# Editing an antibody Fv against a Rieske protein

The starting design is an antibody Fv, made of VH and VL, that sits against a Rieske (2Fe-2S) protein from Gemmatimonadaceae. All structures and binding effects described here are computed, not observed. Residues are numbered sequentially along each chain rather than by an antibody scheme.

Target sequence: MHRATRRADGTAKYPIPAVDGATIDADNEVILVRTGGKVMAFALSCPHQRAMLKIKGGDTAFLCPKHKSEYRIDGEYIRGRATRSMDRRAITKDGRELVVDVDSVIQSDEDAAGWAAASVSV

Starting design: VH: EVQLVESGGGLVQPGGSLRLSCAASGFTISYDTMHWVRQAPGKGLEWVASIDLYEDDTSYADSVKGRFTISADTSKNTAYLQMNSLRAEDTAVYYCAREETYSSSGKRAKEIGLDYWGQGTLVTVSS VL: DIQMTQSPSSLSASVGDRVTITCRASQSVYRRLAWYQQKPGKAPKLLIYSIYKLESGVPSRFSGSRSGTDFTLTISSLQPEDFATYYCQQLLSYPLTFGQGTKVEIK

Predicted complex (target, then binder):
């Protein structure tokens, strides 16, 4: 579990994950995912309801416990009531650190291009 | 300008019914959650019911389940609270309030509280 | 159900004082915590949402903070117009419970 302090400008800094997988910063409601040579940040809440997403065992997928919506580790929608992918948060790379705007929400059904671009190469 | 206007309050005998209305202007309620919150005289705020119009979900406080029904008519941009089997302890000012669920820009987290409130309508349940 | 325990129930302070009001959640509410101000005879007004964020038009003397499940509303320099009752609310899960309220009286 990664923890970061929310800064006055609404950002939090995280170390670049050393290995592929998902980690949750519950305090900032951030899921940080490394996969496919990229890092993405997601909102912890399910897109469809105020429920908080869970990581399925082995960092294989995400599950909404309320309505059982499922998502790939890269946040892409698989099935369920949500009918859109996990909301991404804006992320940039600042040297050896990741900077996440923990107040941002990028929705796949409103801004598909921005959603797809909200990642950093590592 | 966002406005919420409640109506339908009044004096009613125990066991009676009232229907409250919350007419919204300055926004379209279809993407929001609408709430009813009540305040008994001299007391604090008590959440009563919510309707999430985007997901079509309703929720109720235990004290009103089975007696109250929240609904909405999006063509009239109005939320409703049907109150049946009224009791003395339901005496309160009833507020409707908005929780913005999604912005049209899609960039804002839906973590906002109840950002707009009506001025309330008084329901008095007394013999 | 998540209980929100607010303290103190009332306080008196002078103009210019720093005032703090505490709200304790019975379990984690993540960032789903809001503060409201209510003046006599008026509807509540949203002050702070997501623990920290000031609603538009709210003076910067208001701020919010968190330590674990304890949430604090701070008024850095109390003004005469801040005479009101303040409520916290959790918005994580139904029922969307409020704290009991804190009445702030100006000496």
């Amino acid at each position: 579990m990664h923890r970061a302090t929310r800064r006055a400008d609404g950002t939090a800094k995280y170390p670049i994950p050393a290995v592929d997988g998902a980690t949750i910063d519950a305090d900032n409601e951030v899921i940080l995912v490394r996969t496919g040579g990229k890092v993405m940040a997601f909102a912890l809440s399910c897109p469809h309801q105020r429920a908080m997403l869970k990581i399925k065992g082995g960092d294989t997928a995400f599950l909404c416990p309320k309505h059982k919506s499922e998502y790939r580790i890269d946040g892409e929608y698989i099935r369920g009531r949500a009918t859109r992918s996990m909301d991404r948060r804006a992320i940039t790379k600042d040297g050896r650190e990741l900077v996440v705007d923990v107040d941002s929400v990028i929705q796949s059904d409103e801004d598909a291009a921005g959603w797809a671009a909200a990642s950093v190469s590592v | 300008e966002v406005q919420l206007v409640e109506s339908g309050g009044g004096l009613v005998q125990p066991g009676g019914s009232l229907r409250l209305s919350c007419a919204a202007s300055g926004f379209t309620i279809s993407y929001d959650t609408m709430h009813w919150v009540r305040q008994a005289p001299g007391k604090g705020l008590e959440w009563v019911a919510s309707i999430d119009l985007y997901e079509d979900d309703t929720s109720y406080a235990d004290s009103v389940k089975g007696r109250f029904t929240i609904s909405a008519d999006t063509s009239k941009n109005t939320a409703y609270l049907q109150m049946n089997s009224l009791r003395a302890e339901d005496t309160a000012v009833y507020y409707c309030a908005r929780e913005e669920t999604y912005s049209s820009s899609g960039k804002r987290a839906k973590e906002i509280g109840l950002d707009y409130w009506g001025q309330g309508t008084l329901v008095t349940v007394s013999s | 159900d998540i209980q929100m325990t607010q303290s103190p129930s009332s306080l008196s302070a002078s103009v210019g004082d720093r005032v703090t009001i505490t709200c304790r959640a019975s379990q984690s509410v993540y960032r789903r915590l809001a503060w409201y101000q209510q003046k006599p005879g008026k509807a509540p007004k949203l002050l702070i949402y997501s623990i920290y964020k000031l609603e538009s038009g709210v003076p910067s003397r208001f701020s919010g903070s968190r330590s674990g499940t304890d949430f604090t509303l701070t008024i850095s320099s109390l003004q005469p117009e801040d005479f009101a009752t303040y409520y916290c609310q959790q918005l994580l899960s139904y029922p969307l419970t409020f704290g009991q309220g804190t009445k702030v009286e100006i000496k």

VL lies against the target's Ala26–Glu29 stretch and Asp103. In CDR-L1, Tyr30 packs against target Ala26, Glu29, Leu44 and Met52, while Arg31 and Arg32 form salt bridges with target Asp103 and Glu29, respectively. VH Glu55 hydrogen-bonds to target His48, and VH Glu99 and Glu111 pair with target Arg50 and Arg89.

Each mutant is made from, and compared with, the best design so far, called the reference.

## VH Asp57→Tyr, VL Tyr30→Phe and VL Tyr94→Glu

For this triple mutant, binding probably deteriorates sharply. VL Tyr30 loses its hydroxyl in a well-packed site, VL Tyr94 only grazed target Arg50, and VH Asp57 had no steady partner. The mutant cannot be placed confidently on the target, and the three effects cannot be separated.

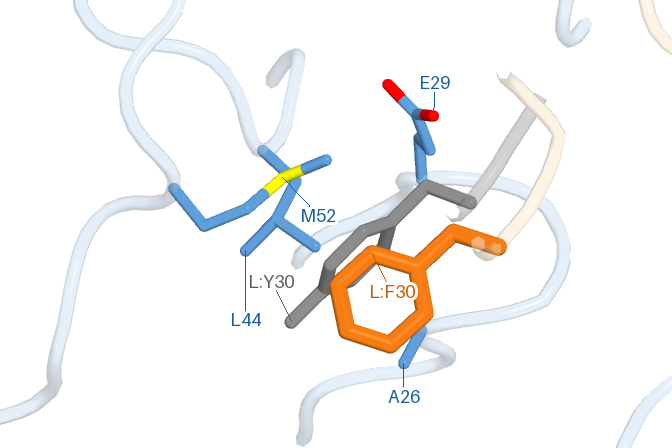
VL Tyr30→Phe beside target Ala26, Glu29, Leu44 and Met52, with the old side chain gray, the new one orange and target residues blue. Throughout, dashed lines are the polar contacts of just the one model drawn; the text counts only contacts that most of the models share.

## VH Gly106→Ser

Modeling suggests that, upon Gly106→Ser, the binder loses affinity. The CDR-H3 glycine brushes target Gln107 and Glu110, and serine brushes Val105 and Glu110. Such faint contacts do not explain the loss, though the loop may need glycine's backbone freedom.

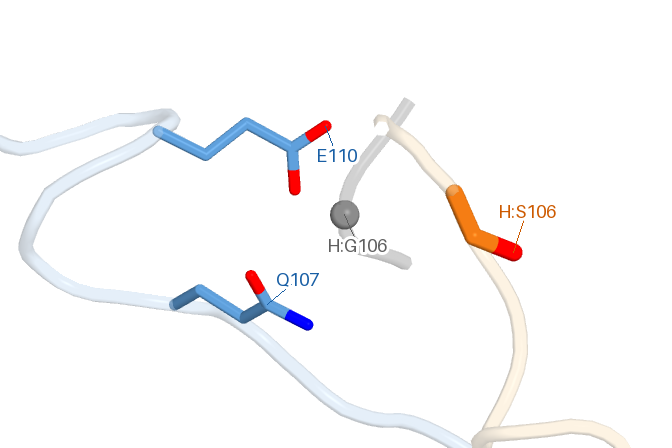
VH Gly106→Ser near target Gln107 and Glu110.

## VL Arg32→Gln

Carrying Arg32→Gln, the modeled complex appears far less stable than the reference. Arginine forms a salt bridge with target Glu29 and packs against Met52. Glutamine is shorter and neutral, and no reliable pose emerges, suggesting that the ion pair anchors CDR-L1.

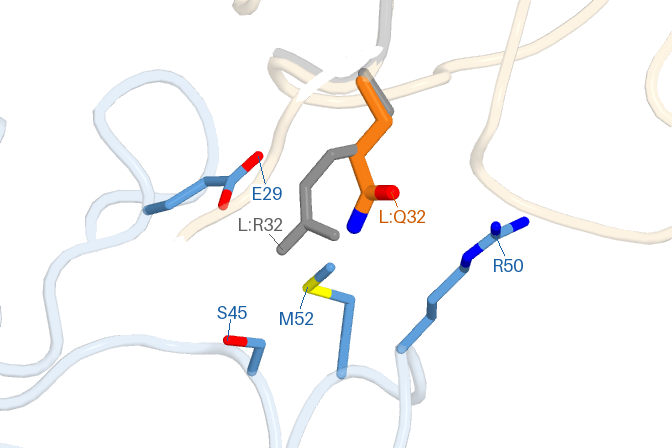
VL Arg32→Gln with target Glu29, Ser45, Arg50 and Met52.

## VH Ser103→Asp

With Ser103→Asp, binding is probably much weaker. The CDR-H3 serine lies at the edge of target Gln107 and Glu110, and the mutant's placement is uncertain. A carboxylate near Glu110 could be repelled, although no modeled contact confirms this.

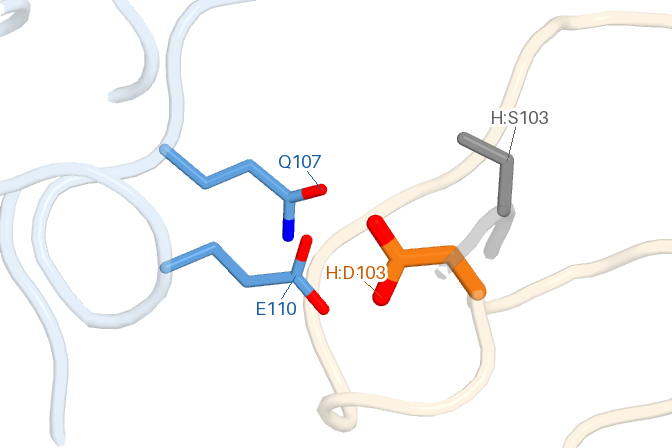
VH Ser103→Asp laid onto the reference pose, near target Gln107 and Glu110.

## VH Arg108→Tyr

Modeling suggests a large loss of affinity upon Arg108→Tyr. This CDR-H3 arginine only skims target Val105, yet the mutant finds no convincing pose. Direct contacts do not account for this; the charge may complement nearby target acids or help shape the loop.

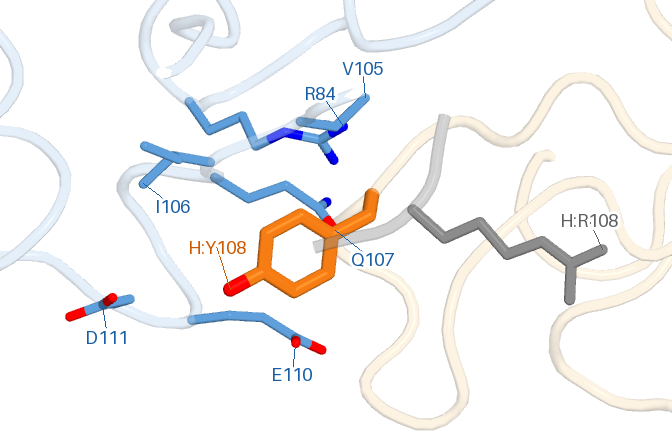
VH Arg108→Tyr laid onto the reference pose, by target Arg84 and Val105, Ile106, Gln107, Glu110 and Asp111.

## VL Arg32→Glu and VL Tyr94→Phe

With these two edits, the predicted complex appears much less stable than the reference. Its geometry is unresolved, but Glu32 would face target Glu29 with a like charge. That fits the glutamine result, although removing the VL Tyr94 hydroxyl near target Arg50 may also contribute.

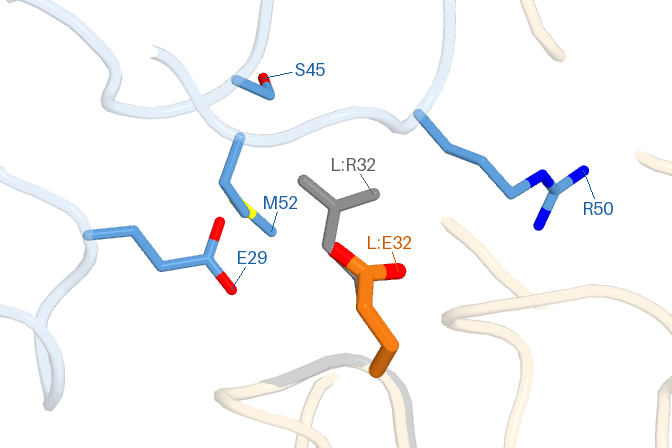
VL Arg32→Glu laid onto the reference pose, with target Glu29, Ser45, Arg50 and Met52.

## VH Tyr102→His

For the Tyr102→His mutant, binding probably persists about unchanged. The CDR-H3 tyrosine grazes target His48, whereas histidine has no lasting contact, and VL Tyr94 now packs against target Arg50. Little seems to depend on tyrosine here, and the reference stays as it is.

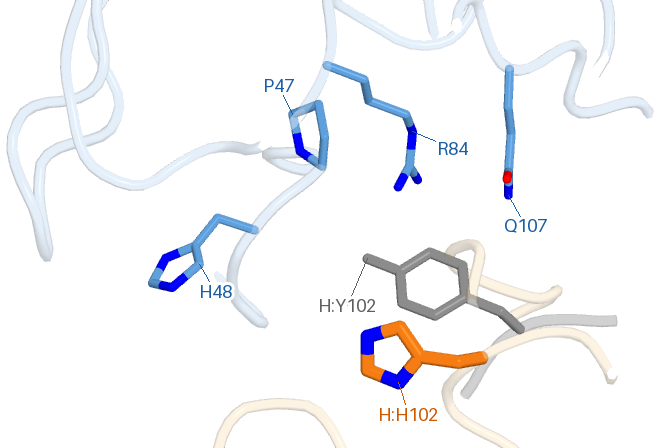
VH Tyr102→His near target Pro47, His48, Arg84 and Gln107.

## VH Arg108→Gln and VL Tyr94→Gln

Modeling suggests that this pair costs the binder much of its affinity. The original residues only brush target Val105 and Arg50, respectively, so contacts say little about why the pose becomes unreliable. Both replacements of VH Arg108 remove its charge, a possible common cause, but the VL edit confounds the comparison.

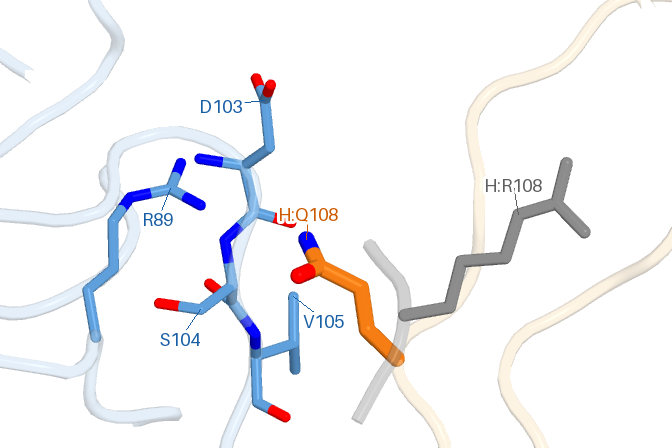
VH Arg108→Gln laid onto the reference pose, near target Arg89, Asp103, Ser104 and Val105.

## VL Arg31→Tyr

Carrying Arg31→Tyr, the computed complex appears far less stable than the reference. Besides pairing with target Asp103, the arginine packs against Asn28 and Glu29 and hydrogen-bonds to the Val102 backbone. Tyrosine cannot reproduce that network, and no dependable pose remains. These interactions apparently outweigh the arginine's proximity to target Arg6 and Arg89.

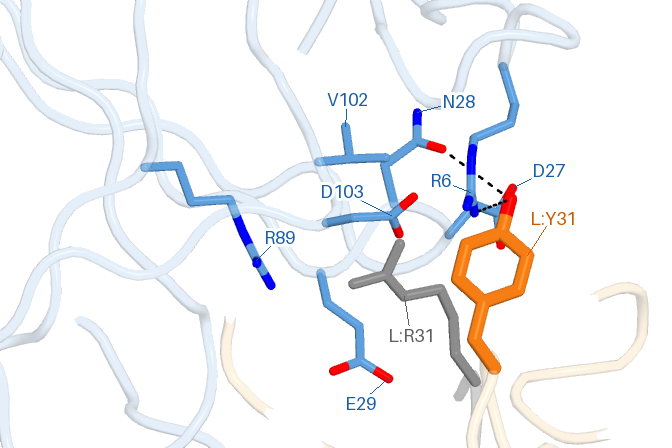
VL Arg31→Tyr among target Arg6, Asp27, Asn28, Glu29, Arg89, Val102 and Asp103.

## VH Glu55→Asp and VL Lys53→Phe

For this double mutant, binding probably improves, and it becomes the reference. The pose shifts. In CDR-H2, Glu55 reached target His48 and Arg81, whereas the shorter Asp55 forms a salt bridge with Lys66 and a hydrogen bond with His67. VH Asp52 also pairs with target Lys66. In CDR-L2, Phe53 still packs against target Asp103 but gives up the lysine's salt bridge. The acids gathered around Lys66 plausibly compensate, though neither edit is tested alone.

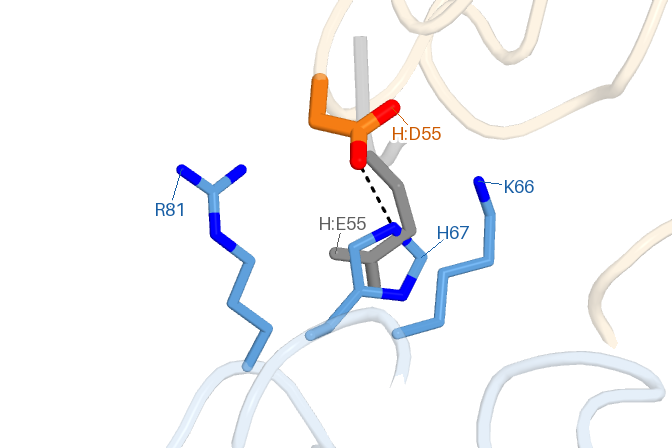
VH Glu55→Asp with target Lys66, His67 and Arg81, the unedited binder laid onto the mutant's pose.

## VH Asp55→Ser and VH Lys110→Gly

Modeling suggests that affinity falls steeply upon these edits. Serine cannot keep the Asp55 salt bridge to target Lys66. Glycine removes a CDR-H3 side chain that packed against target Ser45, in a residue that hydrogen-bonded to the Pro47 backbone. Either loss could explain why the mutant has no well-defined pose.

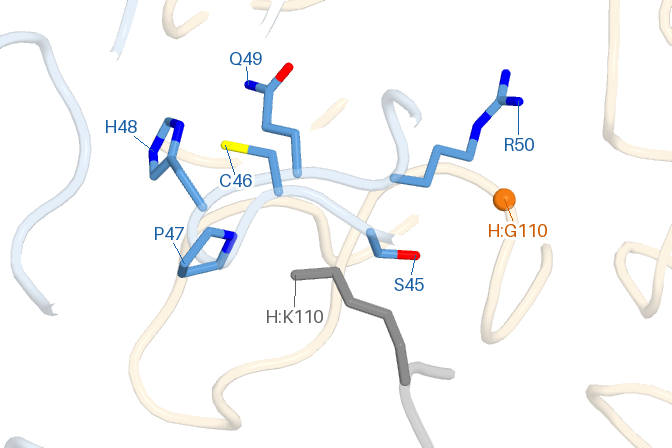
VH Lys110→Gly laid onto the reference pose, along target Ser45 through Arg50.

## VH Tyr31→Asp

Carrying Tyr31→Asp, the modeled complex appears more stable than the reference, and the edit is kept. Both side chains at this CDR-H1 position merely brush target Gln49. Elsewhere, VH Tyr102 now packs against target Pro47, VH Lys110 is no longer close to target Arg84, and VH Asp55 loses its hydrogen bond to target His67. Direct contacts leave the gain unexplained, but a small acid may suit this basic neighborhood.

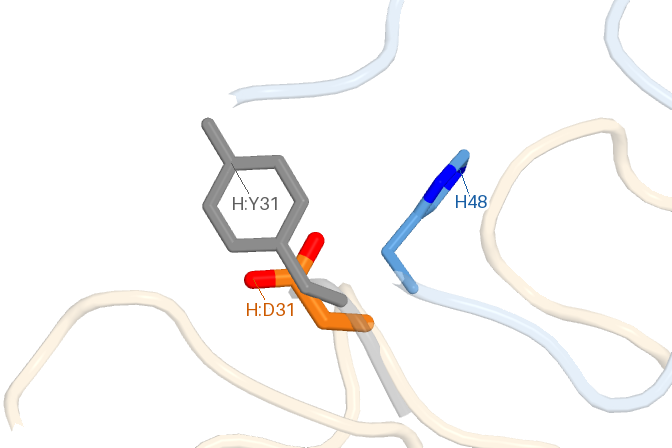
VH Tyr31→Asp near target His48.

## VH Thr101→Gly

For the Thr101→Gly mutant, binding probably deteriorates. The CDR-H3 threonine packs against target Gln49, which glycine scarcely reaches. VH Asp52 loses its hydrogen bond to Gln49, and VL Leu91 its backbone bond to target Arg50, although VH Asp55 regains its bond to target His67. The threonine may therefore help hold neighboring contacts in place.

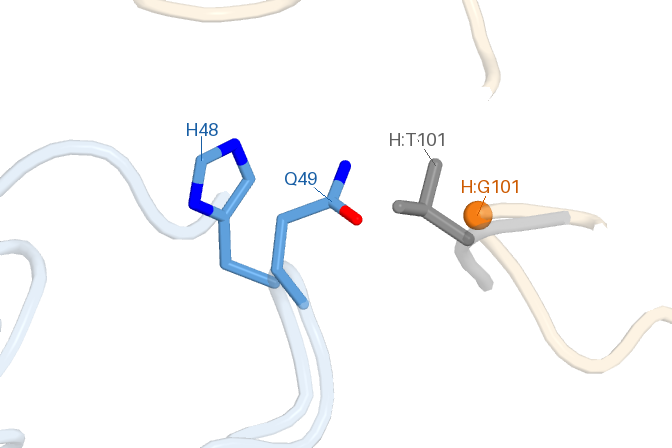
VH Thr101→Gly beside target His48 and Gln49.

## VH Asp52→Leu, VH Lys107→Ser and VH Ala109→Val

Modeling suggests a large drop in affinity upon these three edits, with no trustworthy pose. In the reference, Asp52 pairs with target Lys66 and hydrogen-bonds to Gln49 and His67, none of which leucine can do. Lys107 has no steady contact and Ala109 only skims target Val105, so the lost carboxylate is the likeliest cause, though it is not isolated.

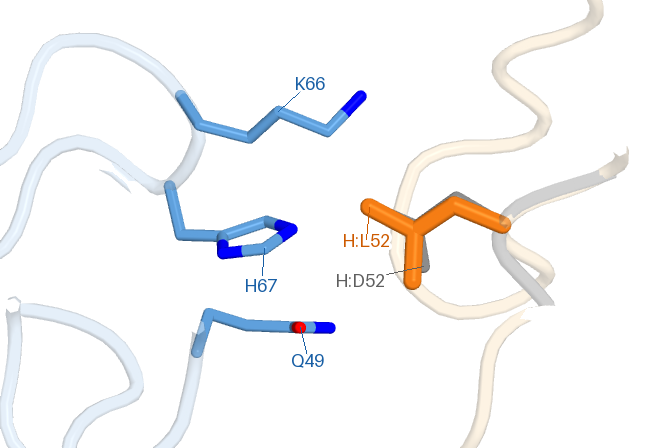
VH Asp52→Leu laid onto the reference pose, with target Gln49, Lys66 and His67.

## VL Tyr30→Phe, VL Leu91→Met and VL Leu92→Asn

With these edits, the predicted complex appears far less stable than the reference and cannot be positioned reliably. Tyr30 and Leu92 both pack against target Met52, and polar asparagine would suit that greasy surface less well. Leu91 bonds to target Arg50 through its backbone, which methionine could in principle preserve. No single edit can be blamed.

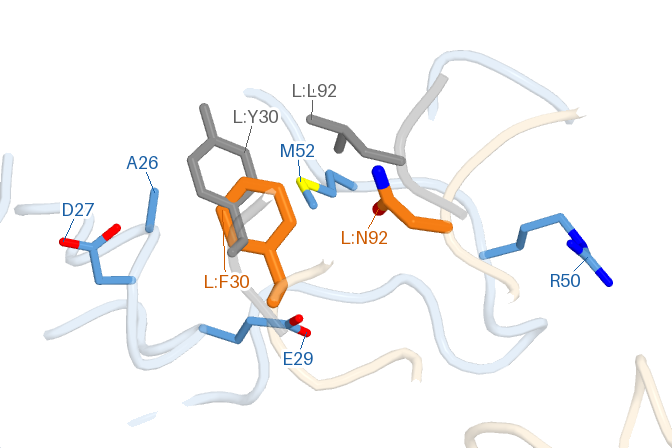
VL Tyr30→Phe and Leu92→Asn with target Ala26, Asp27, Glu29, Arg50 and Met52.

## VH Ser104→Gly, VH Lys107→Arg and VL Tyr30→Phe

For this mutant, binding probably weakens greatly, and the pose is again uncertain. Neither VH residue has a steady contact in the reference, whereas VL Tyr30 rests on target Ala26, Glu29 and Met52. Every mutant containing Tyr30→Phe has fared badly, hinting that the hydroxyl matters, but each also carries other edits.

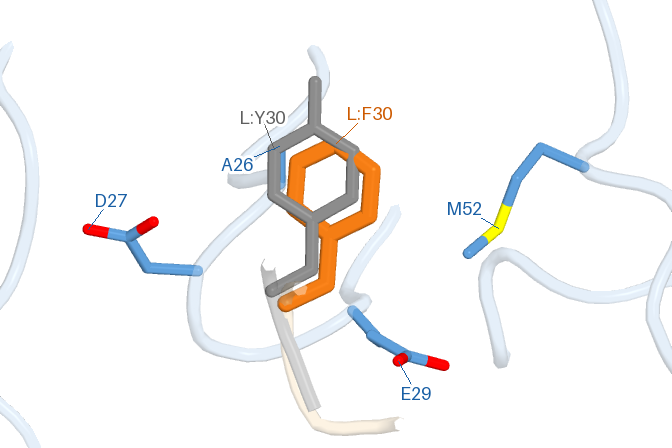
VL Tyr30→Phe beside target Ala26, Asp27, Glu29 and Met52.

## VH Glu99→Pro, VH Tyr102→Thr and VH Ser104→Asn

Modeling suggests that, upon these CDR-H3 edits, the binder gains affinity, and all three are kept. Pro99 gives up the glutamate's salt bridge to target Arg50. Thr102 packs against that arginine, whereas tyrosine lay on Pro47 and His48, and Asn104, like serine, has no steady partner. VH Asp31 gains a hydrogen bond to target His48, while VH Ile112 and VL Leu91 lose contacts with Arg50. Proline may stiffen the loop in a useful shape, but the credit belongs to the set.

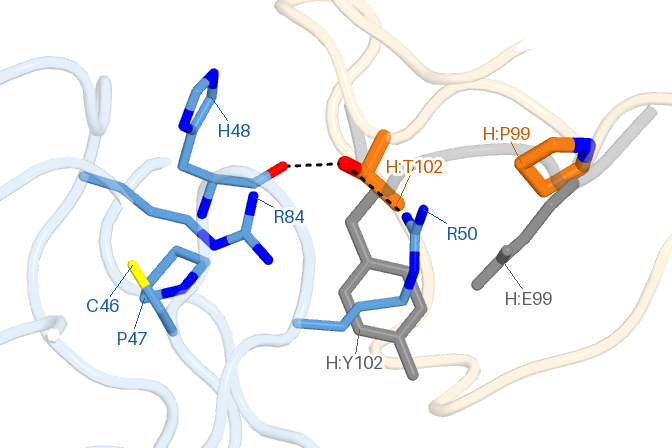
VH Tyr102→Thr and Glu99→Pro with target Cys46, Pro47, His48, Arg50 and Arg84.

## The final design

This last mutant is the best overall, with a confidently modeled interface and far better predicted binding than the start. It carries VH Tyr31→Asp, Glu55→Asp, Glu99→Pro, Tyr102→Thr and Ser104→Asn, together with VL Lys53→Phe.

Final design: VH: EVQLVESGGGLVQPGGSLRLSCAASGFTISDDTMHWVRQAPGKGLEWVASIDLYDDDTSYADSVKGRFTISADTSKNTAYLQMNSLRAEDTAVYYCARPETTSNSGKRAKEIGLDYWGQGTLVTVSS VL: DIQMTQSPSSLSASVGDRVTITCRASQSVYRRLAWYQQKPGKAPKLLIYSIYFLESGVPSRFSGSRSGTDFTLTISSLQPEDFATYYCQQLLSYPLTFGQGTKVEIK

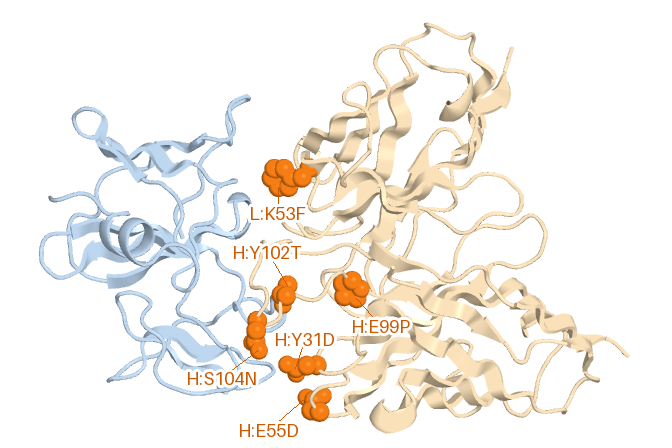
The final complex, with the target pale blue, the binder pale orange and side chains that differ from the start as orange spheres.

## What this target wants from a binder

The predictions favor matching two oppositely charged patches. On the acidic side, they favor arginines at VL 31 and 32, pairing with target Asp103 and Glu29. Aromatic residues pack around them: VL Tyr30 on target Ala26 and Met52, VL Tyr52 on Arg6, and VL Phe53 on Asp103. Framework VL Arg66 bonds to the target's Asp27 backbone.

On the basic side, they favor short acids. In the final model, VH Asp31 pairs with target Arg81, VH Asp32 with Arg50, and VH Asp52 and Asp57 with Lys66, while VH Tyr54 packs against target His48, His67 and Arg81. VH Asp55 arrives with a predicted gain but has no steady contact in this model.

In CDR-H3, the predictions favor keeping Thr101, Gly106 and Arg108 and avoiding aspartate at 103, even though most of these positions hardly touch the target. They also argue against replacing either CDR-L1 arginine and, less firmly, against phenylalanine at VL 30 or a hydrophobic residue at VH 52. Not every salt bridge needs preserving: those of VL Lys53 and VH Glu99 are both lost in mutants predicted to bind better.